Mutating a nanobody against ribonuclease VapC

The target was the ribonuclease VapC from Verrucomicrobiales, or possibly one domain of it. Its site was a mostly helical surface with adjoining loops, where acidic side chains lay beside aromatic and aliphatic ones.

Target sequence: MSFKILPDTSAWISFFRDATDETGLKLRKLIELEADIYLCGPIVTEVLQGIRHDKDYKKILKLFELPDYFVMDCEVYEYAAEIYRGCRAKGFTIRSTMDCLIAATAITQDAHLLHQDRDYESIARVFPLKIW

Starting nanobody (VHH, 124 residues): QVQLQESGGGLVQPGGSLRLSCAASGRPYKYSQYGWFRQAPGKGREFVASIGNNNGKTDYTDSVKGRFTISRDNAKNTMYLQMNNLKPEDTATYYCARGWYRKDSRGEDSYDHWGQGTQVTVSS

In silico complex, binder last:
């Protein structure tokens, strides 16, 4: 059984910059091995909004046609709110609503999240978020 | 608004069987888990079993493994606890609970909806 992989925004940014950090190298390896990589709306928006040059934007937009997308239903939004509230009740403040949405998506789709954001480690202490 | 109603409790002799039901009303949740807890007189409430709504993953406290089986019927929005080979130490008020998926399915604070309880008494 292959694992579903959801690279978060920072992993894509590192990959596109050819960064040598661990997360960017992991994503490069996953792409080379043709791993089962998925996208979701928040990640696509965050990556695309940060691209300054139209040529790069169009190239990345075309690349983002290749992976399958996780689609969020209404209950994923409610679960994302619970992730924030549940983490807060345990003393963890998650600073980004997008992090909660992305974590909820990964959990509900049984995917592994590839990231470099400490908020996801806090979420994983309270919720069944799998980290790649 | 979600309400949970347990049924199926009663008096049974050691070695006997009971099947508890937990009927849920209100909007069903896809990304939820159900649990059974029990509380004997003078003791705290303890985890018995849990089942995830989406993937059906189950968990049991050690003292009931092999004797109790948790299951669910999504069409009826109902969860069940089949209890076989009952022992006097299983005597307790049994509560069903529902909450969103959590890493800790055994903790009471992982559940936000509770039934009122059903009594199970195992006695000769």
């Amino acid at each position: 059984m292959s694992f579903k992989i959801l690279p978060d925004t920072s992993a894509w940014i590192s990959f596109f910059r050819d960064a040598t950090d661990e997360t960017g190298l992991k994503l490069r390896k996953l792409i080379e091995l043709e791993a089962d990589i998925y996208l979701c709306g928040p990640i696509v928006t965050e990556v695309l909004q940060g691209i300054r040059h139209d040529k790069d934007y169009k190239k990345i937009l075309k690349l983002f046609e290749l992976p399958d997308y996780f689609v969020m239903d209404c209950e994923v939004y409610e679960y994302a709110a619970e992730i924030y509230r549940g983490c807060r009740a345990k003393g963890f403040t998650i600073r980004s609503t997008m992090d909660c949405l992305i974590a909820a998506t990964a959990i509900t789709q049984d995917a592994h999240l590839l990231h470099q954001d400490r908020d996801y480690e806090s979420i994983a202490r309270v919720f069944p978020l799998k980290i790649w | 608004q979600v309400q949970l109603q347990e049924s199926g409790g009663g008096l049974v002799q050691p070695g006997g069987s009971l099947r508890l039901s937990c009927a849920a009303s209100g909007r069903p949740y896809k990304y939820s888990q159900y649990g059974w807890f029990r509380q004997a007189p003078g003791k705290g409430r303890e985890f018995v079993a849990s089942i995830g709504n989406n993937n059906g993953k189950t968990d049991y406290t050690d003292s009931v493994k092999g004797r109790f089986t948790i299951s669910r019927d999504n069409a009826k929005n109902t969860m069940y606890l089949q209890m076989n080979n009952l022992k006097p130490e299983d005597t307790a008020t049994y509560y069903c609970a529902r909450g969103w998926y959590r890493k800790d399915s055994r903790g009471e604070d992982s559940y936000d909806h509770w039934g009122q309880g059903t009594q199970v008494t195992v006695s000769s």

All structures and binding outcomes here were computed, not measured. Numbering runs sequentially along each chain and follows no antibody scheme. Each variant was built on and compared with the baseline, meaning the best design up to that point.

1. Asn54Gly removed a CDR2 side chain that only grazed the target's Thr108. The variant was predicted to keep about the same affinity, and the baseline stayed. Gly54 made no lasting contact, so the asparagine had probably contributed little.

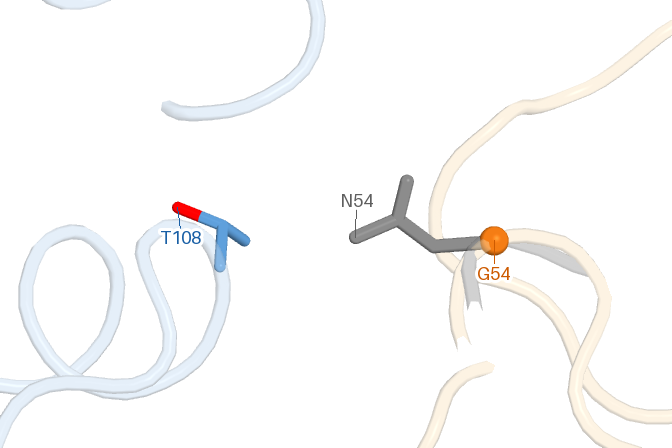
Asn54Gly near target Thr108, with the old side chain in gray, the new residue in orange and the target in blue. Each close-up shows one of several predicted models, with close polar atoms joined by dashes; some don't hold up in repeat predictions, and the text doesn't count them.

2. Tyr29Pro/Lys103Phe changed CDR1 and CDR3. Tyr29 had brushed target Glu75 and Glu78, while Lys103 had hydrogen-bonded to the backbone of target Ala124, paired backbones with Val126 and rested against Phe127. With both mutations in place, the binder was expected to bind far worse, and they were dropped. No reliable binding pose emerged. Proline may have distorted CDR1, and a phenylalanine side chain cannot donate lysine's hydrogen bond.

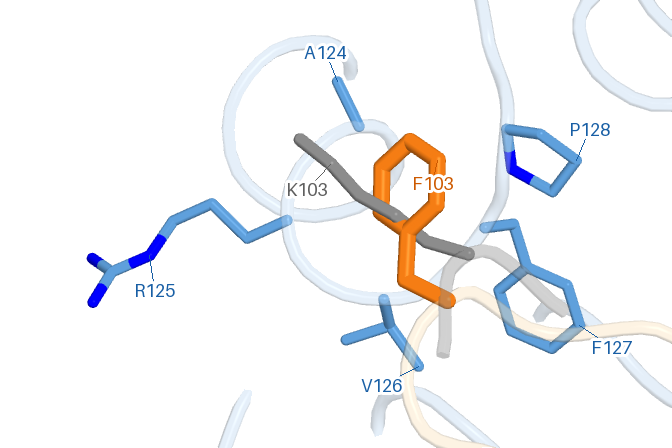
Lys103Phe beside target Ala124 through Pro128.

3. Trp100Glu/Lys103Thr replaced that same lysine and the CDR3 tryptophan that lay against target Glu78, Tyr79 and Glu82. The computed outcome was a large loss of binding, so the baseline stood. The complex could not be modelled with confidence, but trading a broad ring for a carboxylate between two target glutamates plausibly cost packing and added repulsion. Threonine may also have been too short to reach target Ala124.

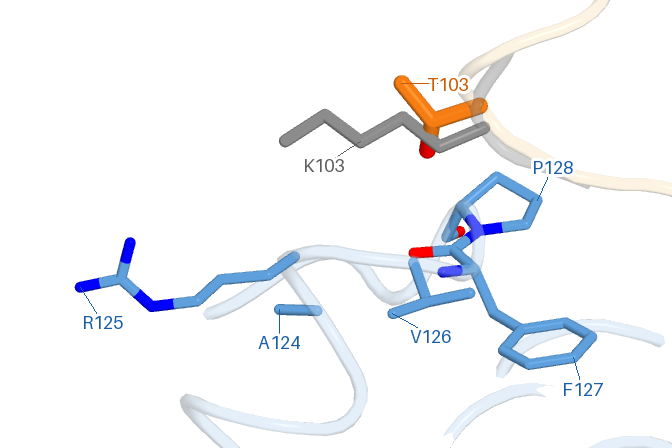
Lys103Thr beside target Ala124 through Pro128.

4. Trp100His/Tyr101Val shrank the tryptophan and its neighbour, which had leaned on target Tyr79 and bonded to it through its own backbone. This variant fell far below the baseline in predicted binding and was discarded. Its placement was uncertain, and the two smaller side chains presumably covered less of the surface around target Tyr79.

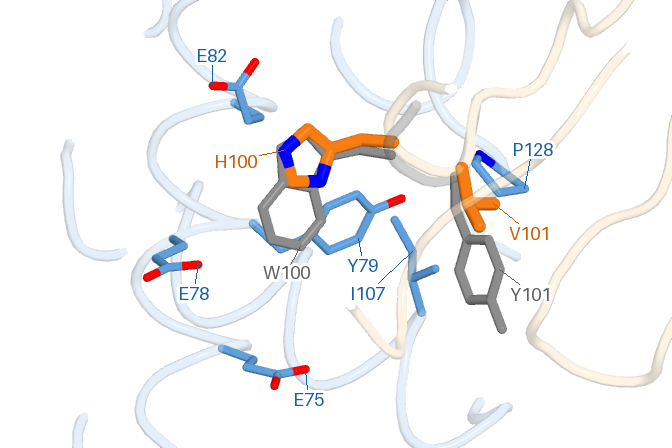
Trp100His/Tyr101Val with target Glu75, Glu78, Tyr79, Glu82, Ile107 and Pro128.

5. Arg102Phe/Asp109Glu altered two CDR3 salt-bridge partners. Arg102 had paired with target Glu82 while touching Phe127, and Asp109 had paired with target Lys90. The predicted consequence was greatly weakened binding, and neither mutation was kept. There was no trustworthy pose to inspect. Phenylalanine offers Glu82 no polar partner, and the longer glutamate may have misplaced the charge facing Lys90.

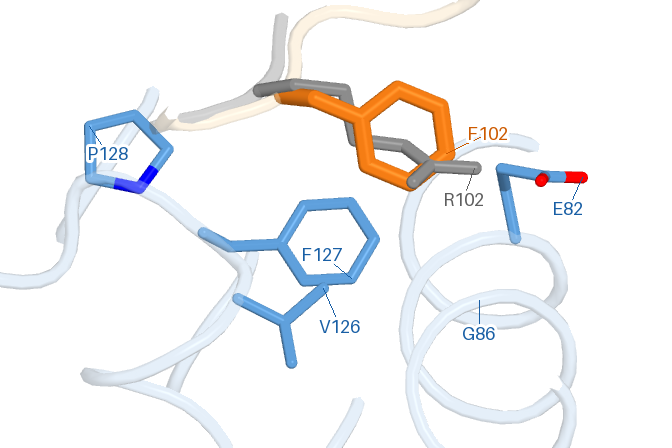
Arg102Phe with target Glu82, Gly86, Val126, Phe127 and Pro128.

6. Trp100Ile/Asp109Ile replaced the ring over target Glu78, Tyr79 and Glu82 and the acid paired with target Lys90. Introducing them sharply decreased predicted affinity, leaving the baseline unchanged. The binder found no convincing position, perhaps because isoleucine supplies neither a flat aromatic face nor a negative charge.

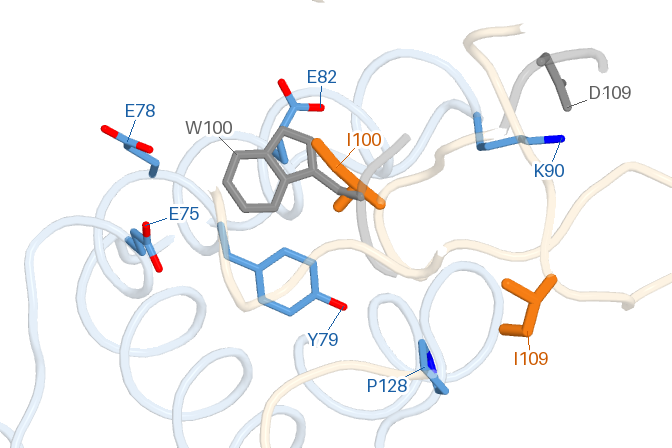
Trp100Ile/Asp109Ile with target Glu78, Tyr79, Glu82 and Lys90.

7. Arg27Leu/Lys103Gly replaced the CDR1 arginine that formed a salt bridge with target Glu78 and the lysine that contacted target Ala124, Val126 and Phe127. The variant lost much of its predicted affinity and was set aside. No dependable contacts could be read. Both mutations removed positive charge facing an acidic site, and glycine may also have loosened CDR3.

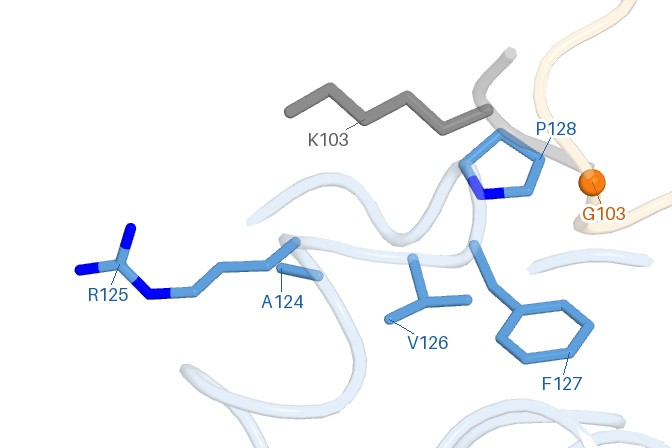
Lys103Gly overlaid on the baseline pose, with target Ala124 through Pro128.

8. Tyr29Leu/Ser105Arg changed the tyrosine lightly touching target Glu75 and Glu78 and a CDR3 serine with no stable contact. With these in place, modelled binding was far worse, and the baseline stayed. The pose was unresolved, and the sparse original contacts did not explain so large a loss.

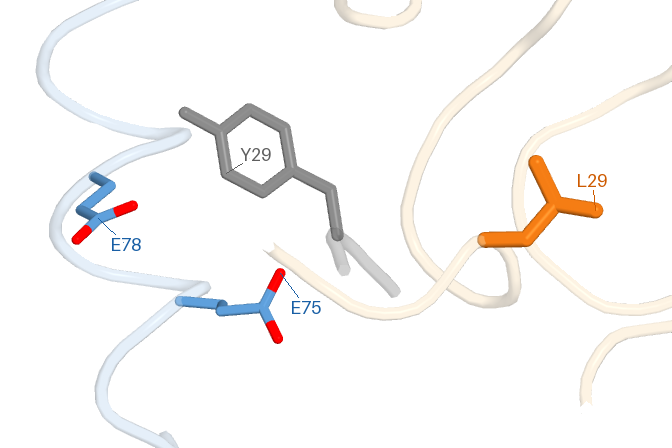
Tyr29Leu overlaid on the baseline pose, with target Glu75 and Glu78.

9. Tyr29Met/Asp109Thr changed the same peripheral tyrosine and the aspartate bridging to target Lys90. The outcome was a large predicted loss of binding, so the pair was dropped. No reliable complex emerged. Losing the salt bridge was a plausible cause, although Asp109 had not been changed on its own.

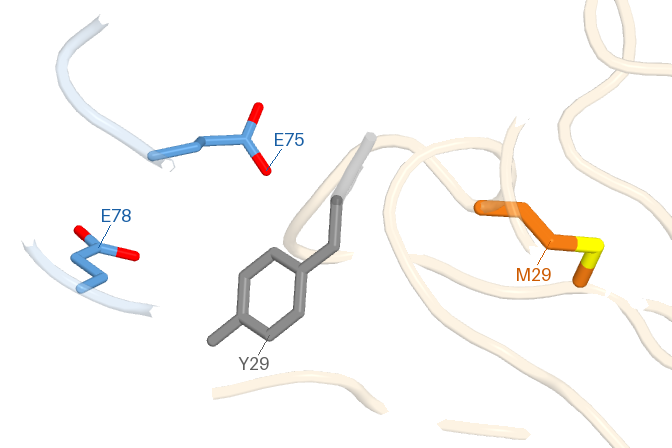
Tyr29Met overlaid on the baseline pose, with target Glu75 and Glu78.

10. Tyr29Leu/Asp104Asn combined the leucine near target Glu75 and Glu78 with a change to a CDR3 aspartate that skimmed target Val126. This binder underperformed the baseline in predicted binding and was not kept. Leu29 settled against target Glu75, Asn104 still skimmed Val126, and binder Tyr101 gained contact with target Ile107, none of which explained the decline. The loss was milder than in variant 8, hinting that Ser105Arg had done harm there.

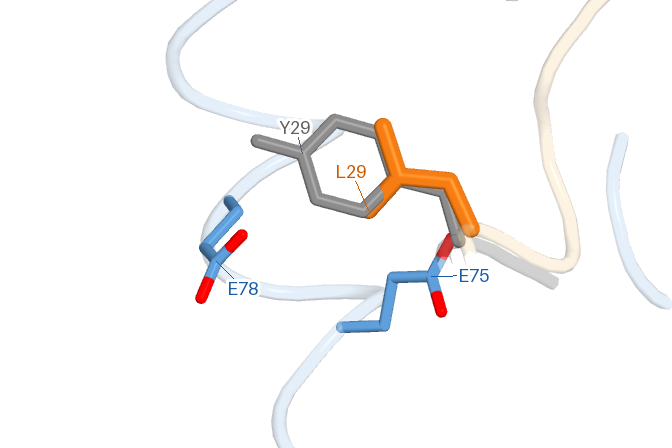
Tyr29Leu with target Glu75 and Glu78.

11. Lys103Asp alone reversed the charge of the residue bonded to target Ala124 and Val126 and lying on Phe127. The computed consequence was much weaker binding, and the lysine stayed. Although no credible pose remained, this single mutation showed that the position mattered. Aspartate probably suited it poorly because it cannot donate a side-chain hydrogen bond to a backbone carbonyl and lacks lysine's long aliphatic stem.

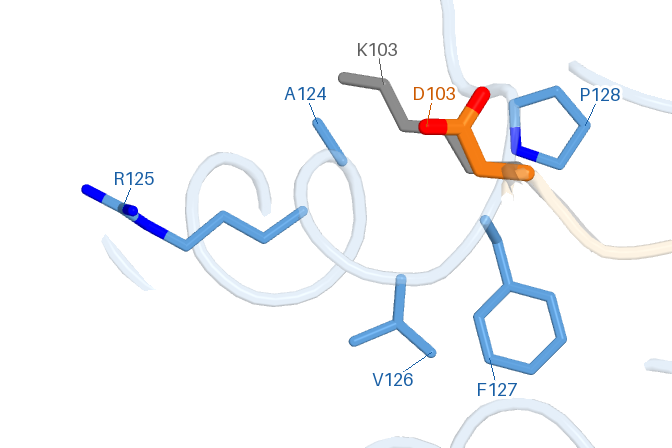
Lys103Asp beside target Ala124 through Pro128.

12. Arg102Tyr/Gly107Ala replaced the arginine contacting target Glu82 and Phe127 and a CDR3 glycine with no persistent contact. Introducing the pair increased predicted affinity, and it became the new baseline. Tyr102 hydrogen-bonded to target Glu82 and fitted against Glu82, Gly86, Val126 and Phe127, while Ala107 made no steady contact. Tyrosine seemed to add packing while keeping a polar link unavailable to the phenylalanine of variant 5. Alanine might also have stiffened the loop, so the credit could not be divided.

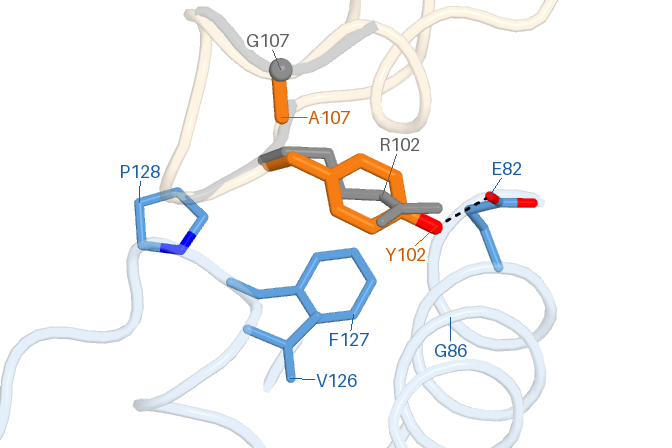
Arg102Tyr/Gly107Ala with target Glu82, Gly86, Val126, Phe127 and Pro128.

13. Lys30Leu/Tyr101Leu affected CDR1 and CDR3. Lys30 had formed a salt bridge with target Asp73 and met Glu75 through packing and a backbone hydrogen bond. Tyr101 had bonded to target Tyr79 and lain against both it and Pro128. The variant was predicted to lose a great deal of affinity and was discarded. Its pose was uncertain, and the lost charge, the lost ring or both could have been responsible.

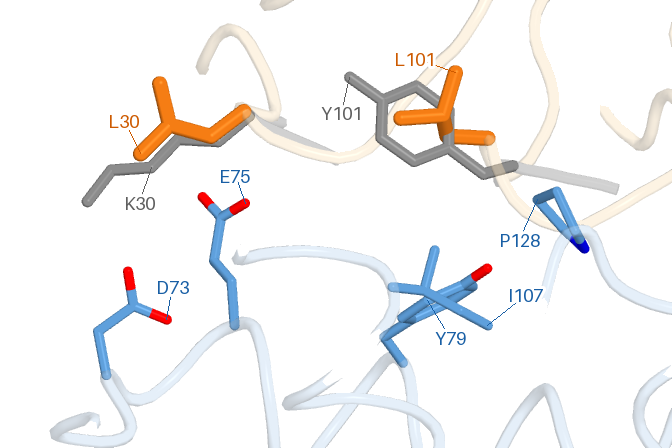
Lys30Leu/Tyr101Leu overlaid on the baseline pose, with target Asp73, Glu75, Tyr79, Ile107 and Pro128.

14. Asp112Ser changed a residue near the end of CDR3 that had no regular contact with the target. With serine in place, the binder was expected to bind better, and this became the baseline. Ser112 made no regular contact either, so the contacts did not explain the gain. Less negative charge opposite an acidic site, or a shift in loop conformation, might have helped.

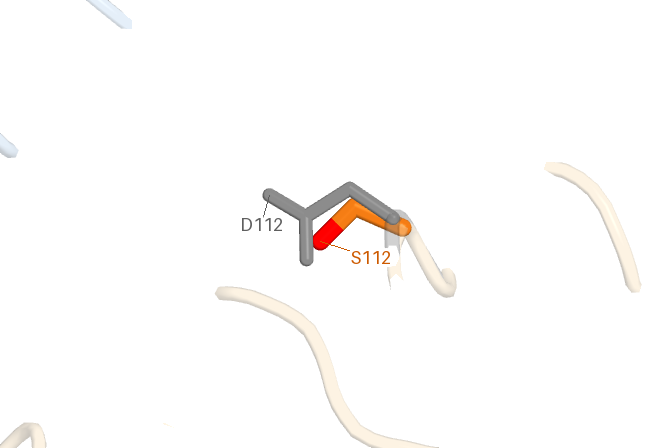
Asp112Ser, with no target residue close enough to be drawn.

15. Tyr102Trp enlarged the ring that bonded to target Glu82 and sat against Gly86, Val126 and Phe127. The modelled outcome was a large loss of binding, so tyrosine was retained. The binder could not be placed reliably. The indole was probably too bulky for this spot and unable to reproduce the hydroxyl's hydrogen bond.

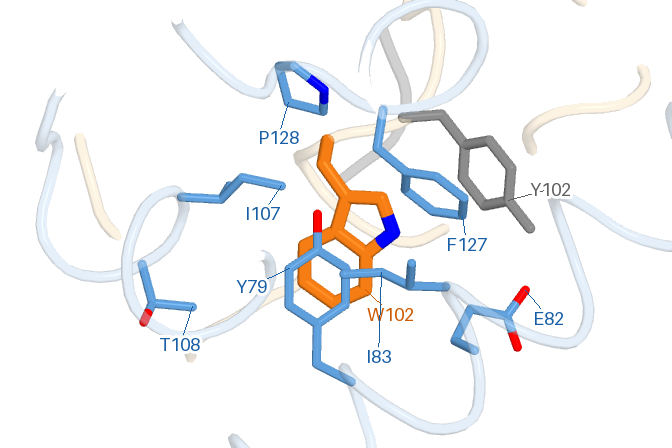
Tyr102Trp overlaid on the baseline pose, with target Tyr79, Glu82, Ile83, Ile107, Thr108, Phe127 and Pro128.

16. Tyr101Asn put a small amide in place of the ring resting on target Tyr79 and Pro128. This variant trailed far behind the baseline in predicted binding and was dropped. It gave no dependable pose. Because the hydrogen bond to target Tyr79 had used the binder's backbone, which asparagine retains, the loss likely reflected the ring's role in packing or in supporting the loop.

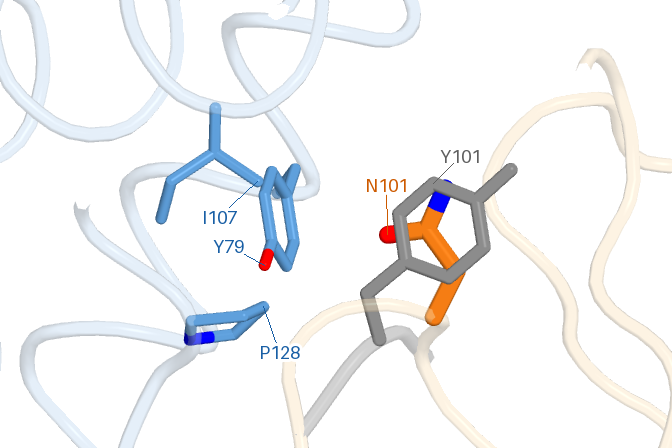
Tyr101Asn overlaid on the baseline pose, with target Tyr79, Ile107 and Pro128.

17. Tyr29Arg placed a positive charge where tyrosine had just brushed target Glu75. Introducing it left predicted affinity about the same, and the baseline stayed. Arg29 also only brushed Glu75, forming no salt bridge. Elsewhere, binder Tyr31 lost its packing against target Asp73, and binder Lys57 came close to the like-charged target Lys130. Position 29 apparently did not require an aromatic ring.

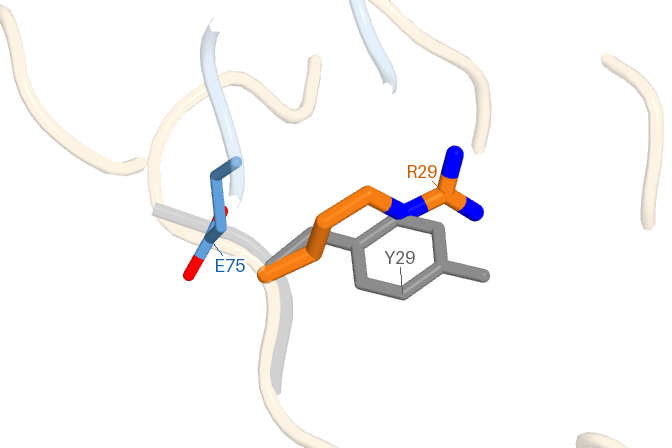
Tyr29Arg with target Glu75.

The best design overall was variant 14, carrying Arg102Tyr/Gly107Ala/Asp112Ser. It was predicted to bind far better than the starting nanobody, with moderate confidence in its modelled interface.

Final sequence: QVQLQESGGGLVQPGGSLRLSCAASGRPYKYSQYGWFRQAPGKGREFVASIGNNNGKTDYTDSVKGRFTISRDNAKNTMYLQMNNLKPEDTATYYCARGWYYKDSRAEDSYSHWGQGTQVTVSS

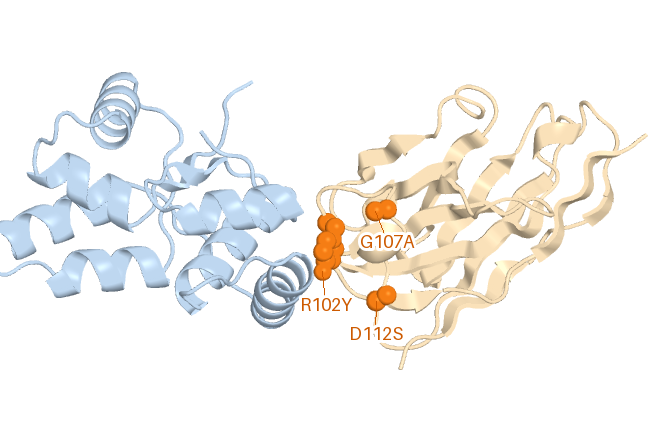
The whole final complex, with the target in pale blue, the binder in pale orange and the side chains that differ from the start as orange spheres.

For this target, the predictions favored a CDR3 with three consecutive aromatic residues followed by a lysine. Binder Trp100 covered target Glu75, Glu78, Tyr79 and Glu82, and binder Tyr101 lay on target Tyr79 and Pro128. Binder Tyr102 combined a ring against target Gly86, Val126 and Phe127 with a hydroxyl for Glu82, while binder Lys103 supplied a long hydrogen-bond donor reaching target Ala124. Single mutations supported the choices at 101, 102 and 103, whereas the case for Trp100 rested on its contacts and on paired mutations.

Around that core, the favored design kept complementary charges, with binder Arg27, Lys30 and Asp109 facing target Glu78, Asp73 and Lys90 respectively, though none was tested alone. Binder Tyr31, never mutated, contacted target Asp73, Glu75, Val76 and Thr108. Serine was preferred to aspartate at binder position 112, and Asn54Gly and Tyr29Arg were tolerated without benefit. The predictions argued against shrinking the rings at 100 and 101, putting tryptophan at 102 or an acid at 103, and combinations that disturbed the flanking salt bridges.